# Designing a nanobody against a bacterial NUDIX hydrolase

The target is an NTP pyrophosphohydrolase of the NUDIX family from Pseudomonadota, possibly a single domain of the protein.

Target sequence: MDPVICTVDVVLLTLTAEGLEVALLKREHAPFKGVAALPGGYIHARTDTDARDAARRVLLDKTGIAAPYLEQLATFSGAARDPRGWSVSIAYYALVPAATIAQAERHEVRLYSVDRLPPLPFDHGDIIETAVSRLRSKSQYSSLPCHLLGEVFTLPQLQRVYEVLMGESINKVSFRRKMTEMDMLDPVDGQFDSSGAHRPAQLYRLKPAFREQLQLLERGL

Starting nanobody: DVQLVESGGGSVQAGGSLRLSCAASGKIRGIVWMGWFRQAPGKEREGVAAGLAGSDNTYYADSVKGRFTVSLDNAENTVYLQMNSLKPEDTALYYCAALIRRESPLSGGRSRMYWGQGTQVTVSS

Modelled complex:
């Protein structure tokens, strides 16, 4: 009885001027060598403590990105997702600001619009679709959009991220009121963003309770 | 739903050639990849070759590299396997296999694996 191949794959998502984008790398080995694919790899039973640890290691090794917001997505499995035979991927998704990817040292990472993906191997297309759907759906009731911005940000910056993920415009006054009601943000010690703009804007950061774990809110946007 | 229809099997002497084909039809949102598996008597089924849709990229098992050529016609949803320099150990039941995004009335496309009925290839010494 042959053992089942068990891997992790990570859907690393960011927001750029082009919209929501996913990080892909060319595969180094058969099958489908040279094809753009999700960062992924085998679980190392001797050194990974669990699948999440494997996902974190794979993401760091493949993309140079340490410790992003990282959450399990779903398991993808079966006899047919891999032309070699039966396999399992325990998939995760990760969120980072675009600047984090730009500052990573590994140039083999390429960003692709989730709406204009290249040919993908295995079921990576399904994995990406699932992650994007999860992000758009959960963003309405959560702090997830904050993870696509830097540690500090303005409310107009955050509003734009919510609007892109939700696919619709939000009234500015309504948005500010909802952010107050959701109570996910702390103002940053009287600091204001005065770069480029002549009217300073209040900087905010995500409250500690929302930084590491998903917190779904009873009432969202 | 989705059907795979194979053709092209048969008997040939060692050193000979055969060409297999397999067409997919039905509710198809798109092909991810199509390819071939085989199972010889008393052995486990093994992957032989596959083509990635929308790409020139292919996969071959080591045992067939240089002798077999897989190609995928995306417009016709058809995969071919050209088998040259056949050996007696290539004798097996060959299955068309495809990972296909289906048309889904209730949700986004979820890919599923489909298998043909198999076609016999016999290579005599």
């Amino acid at each position: 009885m042959d053992p089942v191949i068990c891997t992790v794959d990570v859907v690393l998502l960011t927001l750029t001027a082009e919209g929501l984008e996913v990080a892909l790398l060319k595969r180094e080995h058969a099958p489908f060598k040279g094809v753009a694919a999700l960062p992924g790899g085998y679980i190392h039973a001797r050194t990974d403590t669990d699948a999440r640890d494997a996902a974190r290691r794979v993401l760091l090794d493949k993309t140079g990105i340490a410790a992003p917001y990282l959450e399990q997505l779903a398991t993808f499995s079966g006899a047919a997702r891999d032309p070699r035979g039966w396999s399992v991927s325990i998939a995760y998704y990760a969120l980072v600001p675009a600047a984090t990817i730009a500052q990573a040292e590994r140039h083999e990472v390429r960003l692709y619009s989730v709406d204009r993906l290249p040919p993908l191997p295995f079921d990576h297309g399904d994995i990406i679709e699932t992650a994007v759907s999860r992000l758009r759906s959960k963003s309405q009731y959560s702090s997830l959009p904050c993870h696509l911005l830097g540690e500090v940000f303005t409310l107009p910056q955050l509003q734009r991220v919510y609007e892109v993920l939700m696919g619709e415009s939000i009234n500015k006054v309504s948005f500010r009121r909802k952010m107050t009601e959701m109570d996910m943000l702390d103002p940053v010690d009287g600091q204001f963003d005065s770069s480029g703009a002549h009217r300073p804007a209040q900087l905010y950061r995500l409250k500690p309770a929302f930084r590491e774990q998903l917190q779904l809110l009873e009432r969202g946007l | 739903d989705v059907q795979l229809v194979e053709s092209g099997g048969g008997s040939v002497q060692a050193g000979g050639s055969l060409r297999l084909s397999c067409a997919a039809s039905g509710k198809i949102r798109g092909i991810v990849w199509m390819g071939w598996f085989r199972q010889a008597p008393g052995k486990e089924r093994e992957g032989v070759a596959a083509g990635l849709a929308g790409s020139d990229n292919t996969y071959y098992a080591d045992s067939v590299k240089g002798r077999f050529t897989v190609s995928l016609d995306n417009a016709e949803n058809t995969v071919y396997l050209q088998m040259n320099s056949l050996k007696p150990e290539d004798t097996a039941l060959y299955y068309c296999a495809a990972l296909i995004r289906r048309e889904s009335p209730l949700s986004g496309g979820r890919s599923r694996m489909y298998w043909g009925q198999g076609t016999q290839v016999t290579v005599s010494s």

The site on the target includes a nonpolar patch (P31, F32, V35), a loop carrying A80, R81, P83 and R84, and a stretch from P119 to D123. That stretch leads into a helix with acidic D126 and E129, and strand residues A74 to F76 also contribute.

Numbering is sequential along each chain, with no antibody scheme. Edits are always on the nanobody, and each variant is compared with the parent, the best design so far. All structures and outcomes here are model predictions, plausible but untested by experiment.

## G51K, L52I and T58L

In CDR2, L52 packs against target F32 and V35, while G51 and T58 only graze F32. The combination is computed to be strongly unfavorable and is dropped.

The model cannot place this variant reliably. A long, charged lysine may not fit where glycine sat, but any of the edits could be responsible.

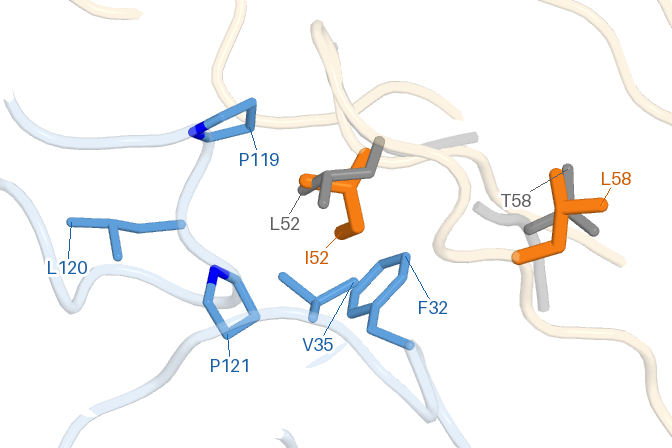
L52I and T58L near target F32, V35 and P119 to P121, with the variant laid onto the parent's pose (old side chains gray, new ones orange, target residues blue). Throughout, dashed lines are the polar contacts of just the one model drawn; only those that persist from model to model count as bonds in the text.

## A50V, R110N and S111N

A50 in CDR2 rests on target P83. In CDR3, R110 brushes target D126, and S111 hydrogen bonds to it, partly through the backbone. These edits are computed to be very unfavorable, so the parent stays.

No dependable pose emerges. Crowding at P83 and the loss of a positive charge beside the acidic helix are both plausible causes.

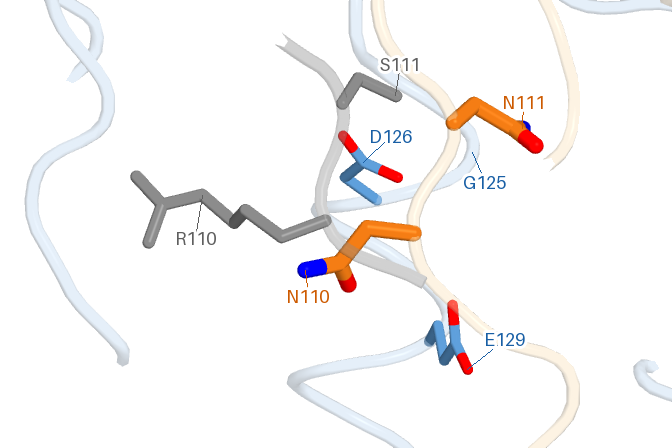
R110N and S111N beside target G125, D126 and E129.

## S111T

This edit adds a methyl group to the serine that hydrogen bonds with target D126. It is computed to be unfavorable and is not kept.

T111 retains the hydrogen bonds and also packs against D126. Elsewhere, nanobody R29 loses its salt bridge to target E129, and nanobody R101 loses its bridge to D126. The branched side chain may nudge the loop out of position.

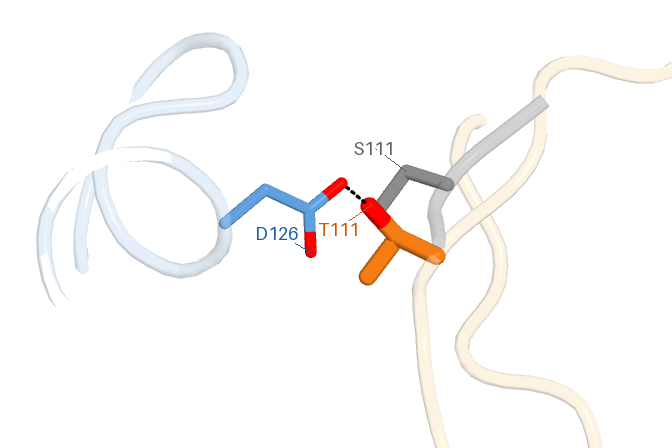
S111T next to target D126.

## S111Y

Here the same serine, hydrogen bonded to target D126, becomes a large aromatic. The change is computed to be about neutral, and the parent is retained.

Y111 trades the hydrogen bonds for packing on target G125, D126 and E129. Nanobody R110 gains a salt bridge to E129, and framework F37 reaches target A80. The salt bridges lost with threonine disappear here too, so the new contacts may be compensating. Evidently there is room for a large side chain.

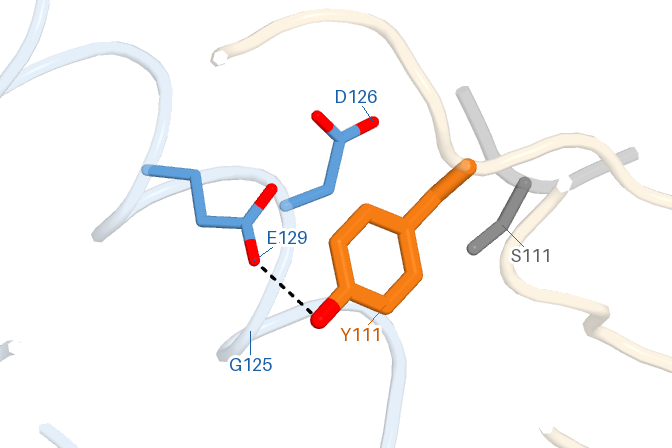
S111Y with target G125, D126 and E129.

## G54F, R101Y and S111N

G54 in CDR2 makes marginal contact with target P119. R101 in CDR3 forms salt bridges with target D126 and E129, and S111 hydrogen bonds to D126. Together, the edits are computed to be highly unfavorable and are discarded.

The pose becomes uncertain. Tyrosine cannot replace arginine's charge pairing, which makes R101Y a suspect, although it is never tried alone.

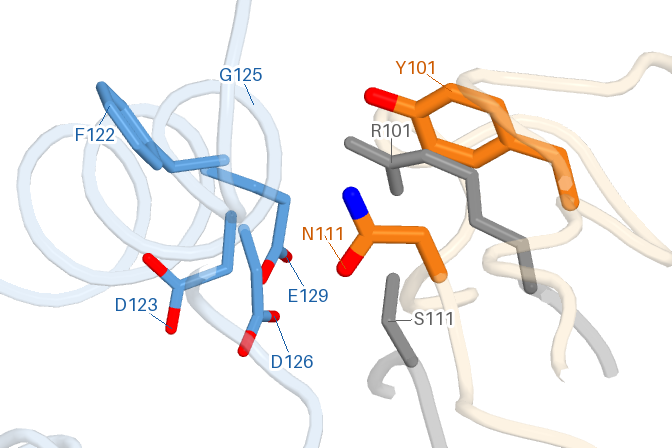
R101Y and S111N near target F122, D123, G125, D126 and E129.

## L99Y

L99 in CDR3 packs against target D123. Replacing it with tyrosine is computed to be unfavorable, so leucine stays.

Without a trustworthy pose, there are no contacts to explain the result. One possibility is that the hydroxyl ends up buried without a partner.

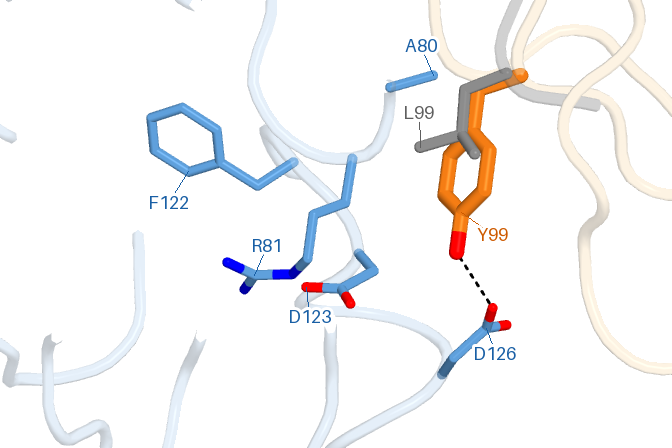
L99Y among target A80, R81, F122, D123 and D126.

## W33Y

W33 in CDR1 lies against target F32, A80 and P83. Tyrosine here is computed to be favorable, and this variant becomes the parent.

Y33 still packs on P83 and now hydrogen bonds to the backbone of A80. Framework F37 also gains contact with A80. The likely advantage is a smaller ring that still covers the proline while placing a hydroxyl within reach of the loop's backbone.

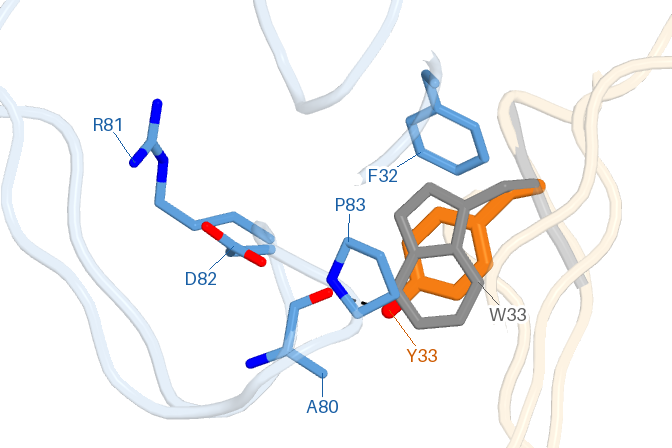
W33Y with target F32 and the loop from A80 to P83.

## N57A

In the new parent, N57 of CDR2 touches target F32 and V35. Trimming it to alanine is computed to be favorable, and the edit is carried forward.

A57 contacts only F32, but nanobody Y33 now packs on that ring too, and nanobody T58 forms a backbone-to-backbone hydrogen bond with F32. Removing a polar amide from this nonpolar patch probably lets CDR2 settle closer.

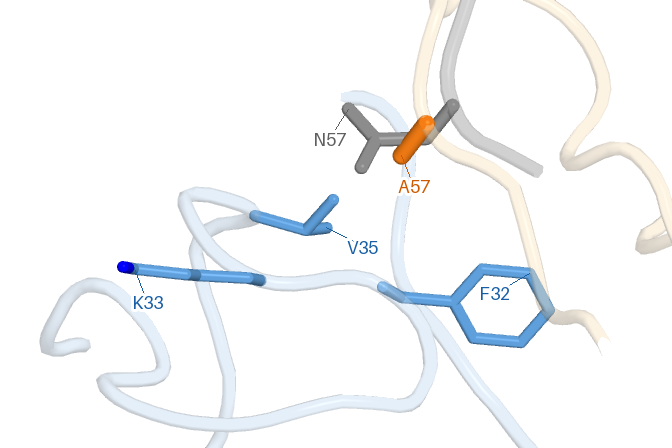
N57A beside target F32, K33 and V35.

## L52F, A57N and M113E

L52 packs on target F32, V35 and L120, A57 on F32, and M113 of CDR3 on A80. The net effect is computed to be roughly neutral, leaving the parent unchanged.

F52 shifts to target P31, F32 and P83, and N57 touches target K33 and hydrogen bonds to its backbone. E113 packs on target A79 and A80 and hydrogen bonds to the backbone from A79 to R81. Nanobody V32 and L99 also gain packing, but the backbone bond from T58 to F32 is lost. Restoring asparagine may cancel gains made elsewhere, and the added polar contacts must also pay for the water they displace.

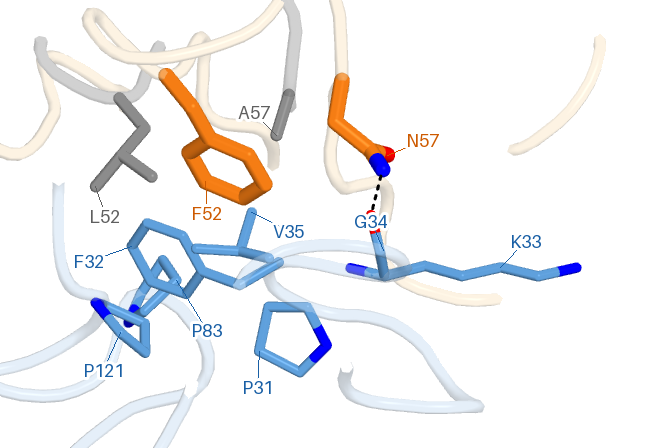
L52F and A57N near target P31 to V35, P83 and P121.

## A50M, S55R and L99G

A50 sits on target P83. S55 in CDR2 skims target V35 and P119, and L99 now only lightly touches target R81, F122 and D123. This set is computed to be strongly unfavorable and is set aside.

The model finds no convincing pose. Both variants that enlarge A50 fare badly, suggesting limited room at P83, but each carries other edits. Here, arginine adds charge beside a nonpolar patch and glycine may loosen CDR3.

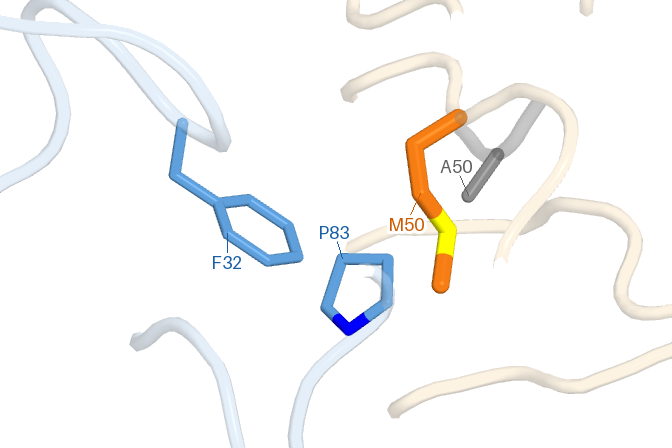
A50M with target F32 and P83.

## S55I, Y59F and L99F

S55 has only glancing contact with target V35 and P119, as does L99 with R81, F122 and D123. Y59 in CDR2 packs on target P31, P83 and R84. The combination is computed to be favorable and becomes the parent.

I55 packs on P119, F59 adds target F32 to the tyrosine's contacts, and F99 lies against target A80, R81 and D123. Nanobody L52 gains target P121, and R101 gains G125. Meanwhile, Y33 loses contact with F32, and nanobody F37 and W115 lose A80.

Fuller nonpolar packing probably explains the gain, though no single edit can be credited. The contrast with L99Y would fit a problem with the hydroxyl, but the parents differ as well.

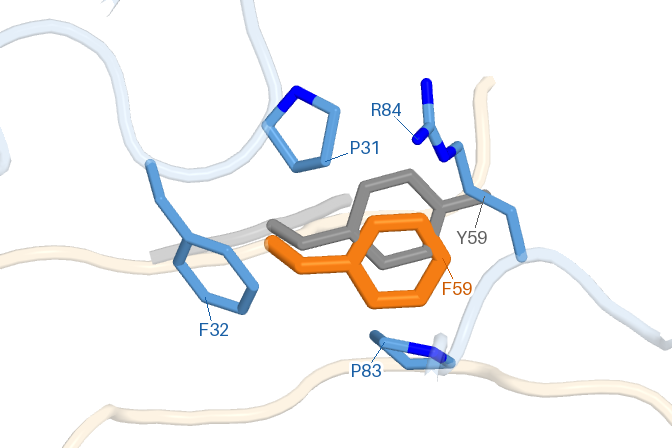
Y59F against target P31, F32, P83 and R84.

## G109L

G109 in CDR3 has no consistent contact with the target. Leucine at this position is computed to be markedly unfavorable and is not adopted.

L109 packs on target E129, while framework F37 loses target P83. Glycine may permit a loop conformation that leucine resists, and a greasy side chain is a poor partner for a carboxylate.

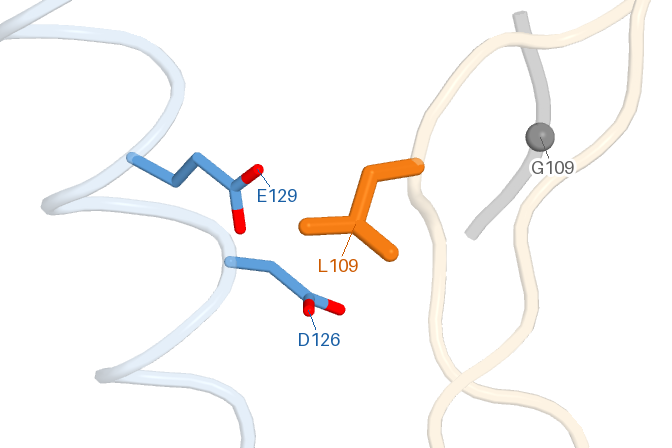
G109L near target D126 and E129, with the parent laid onto the variant's pose.

## S111T in the updated parent

S111 still hydrogen bonds to target D126. In this background, threonine is computed to be strongly unfavorable, and serine stays.

The hydrogen bonds survive, but nanobody F37, L52 and R101 lose their packing on target P83, P121 and G125, respectively. As before, the losses lie away from the edit. Since tyrosine was tolerated earlier, branching next to the backbone is a likelier cause than size.

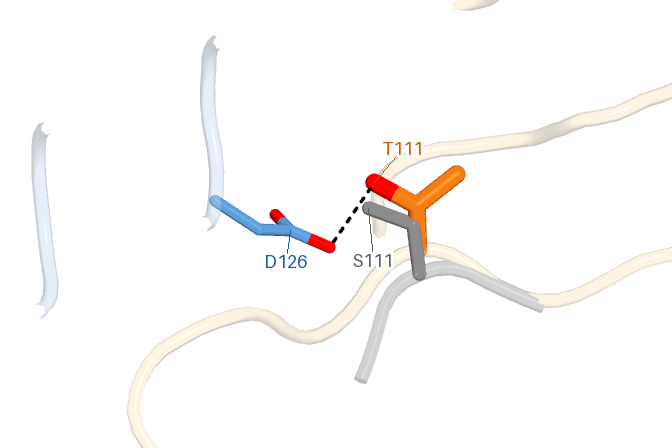
S111T in the updated parent, beside target D126.

## Y33I

Y33 packs on target P83 and hydrogen bonds to the backbone of A80. The switch to isoleucine is computed to be very unfavorable, so tyrosine remains.

No reliable pose is found. Isoleucine lacks both the hydroxyl and the flat ring that tryptophan and tyrosine share, which suggests that being hydrophobic is not enough here.

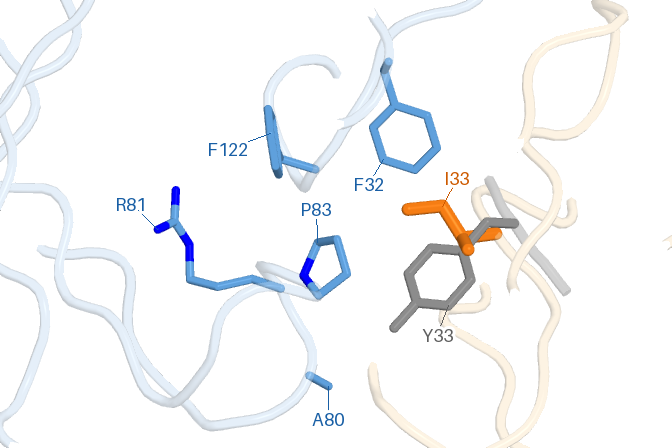
Y33I among target F32, A80, R81, P83 and F122.

## The resulting design

The best design carries W33Y, S55I, N57A, Y59F and L99F. Relative to the start, it is computed to be far more favorable, and its interface is predicted with confidence.

Final nanobody: DVQLVESGGGSVQAGGSLRLSCAASGKIRGIVYMGWFRQAPGKEREGVAAGLAGIDATFYADSVKGRFTVSLDNAENTVYLQMNSLKPEDTALYYCAAFIRRESPLSGGRSRMYWGQGTQVTVSS

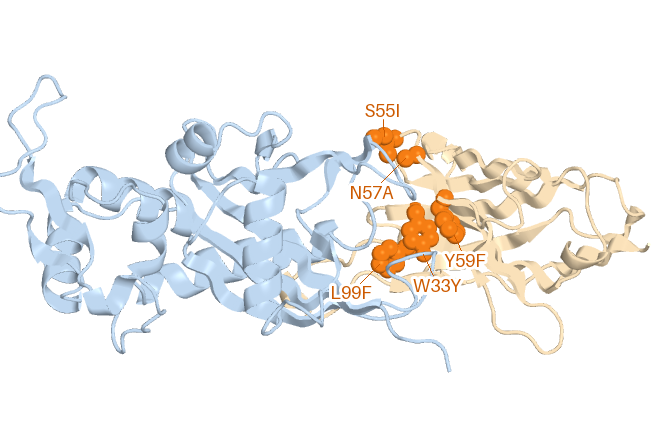
The whole complex, with the target pale blue, the nanobody pale orange and the side chains that differ from the start as orange spheres.

## What this target wants from a binder

Around target P83, the predictions favor aromatic rings at nanobody positions 33, 37 and 59. Tyrosine is the best residue tried at 33, where it also hydrogen bonds to the backbone of A80. F99 and M113 cover A80 as well.

For the patch formed by target F32, V35, P119 and P121, they favor a nonpolar CDR2, with L52, I55 and a small alanine at 57. Support for I55, F59 and F99 comes only as a group.

At the acidic helix, the favored design offers positive charge and hydrogen bonds. Nanobody R101 and R102 pair with target D126 and E129, and S111 hydrogen bonds to D126. Nearby, nanobody P105 packs on E129 and S133, while R110 reaches target T75 and F76.

The predictions argue against isoleucine at 33, tyrosine at 99, leucine at 109 and threonine at 111. Enlarging A50 or G51, or removing R101, also looks risky, though that evidence comes only from combined edits.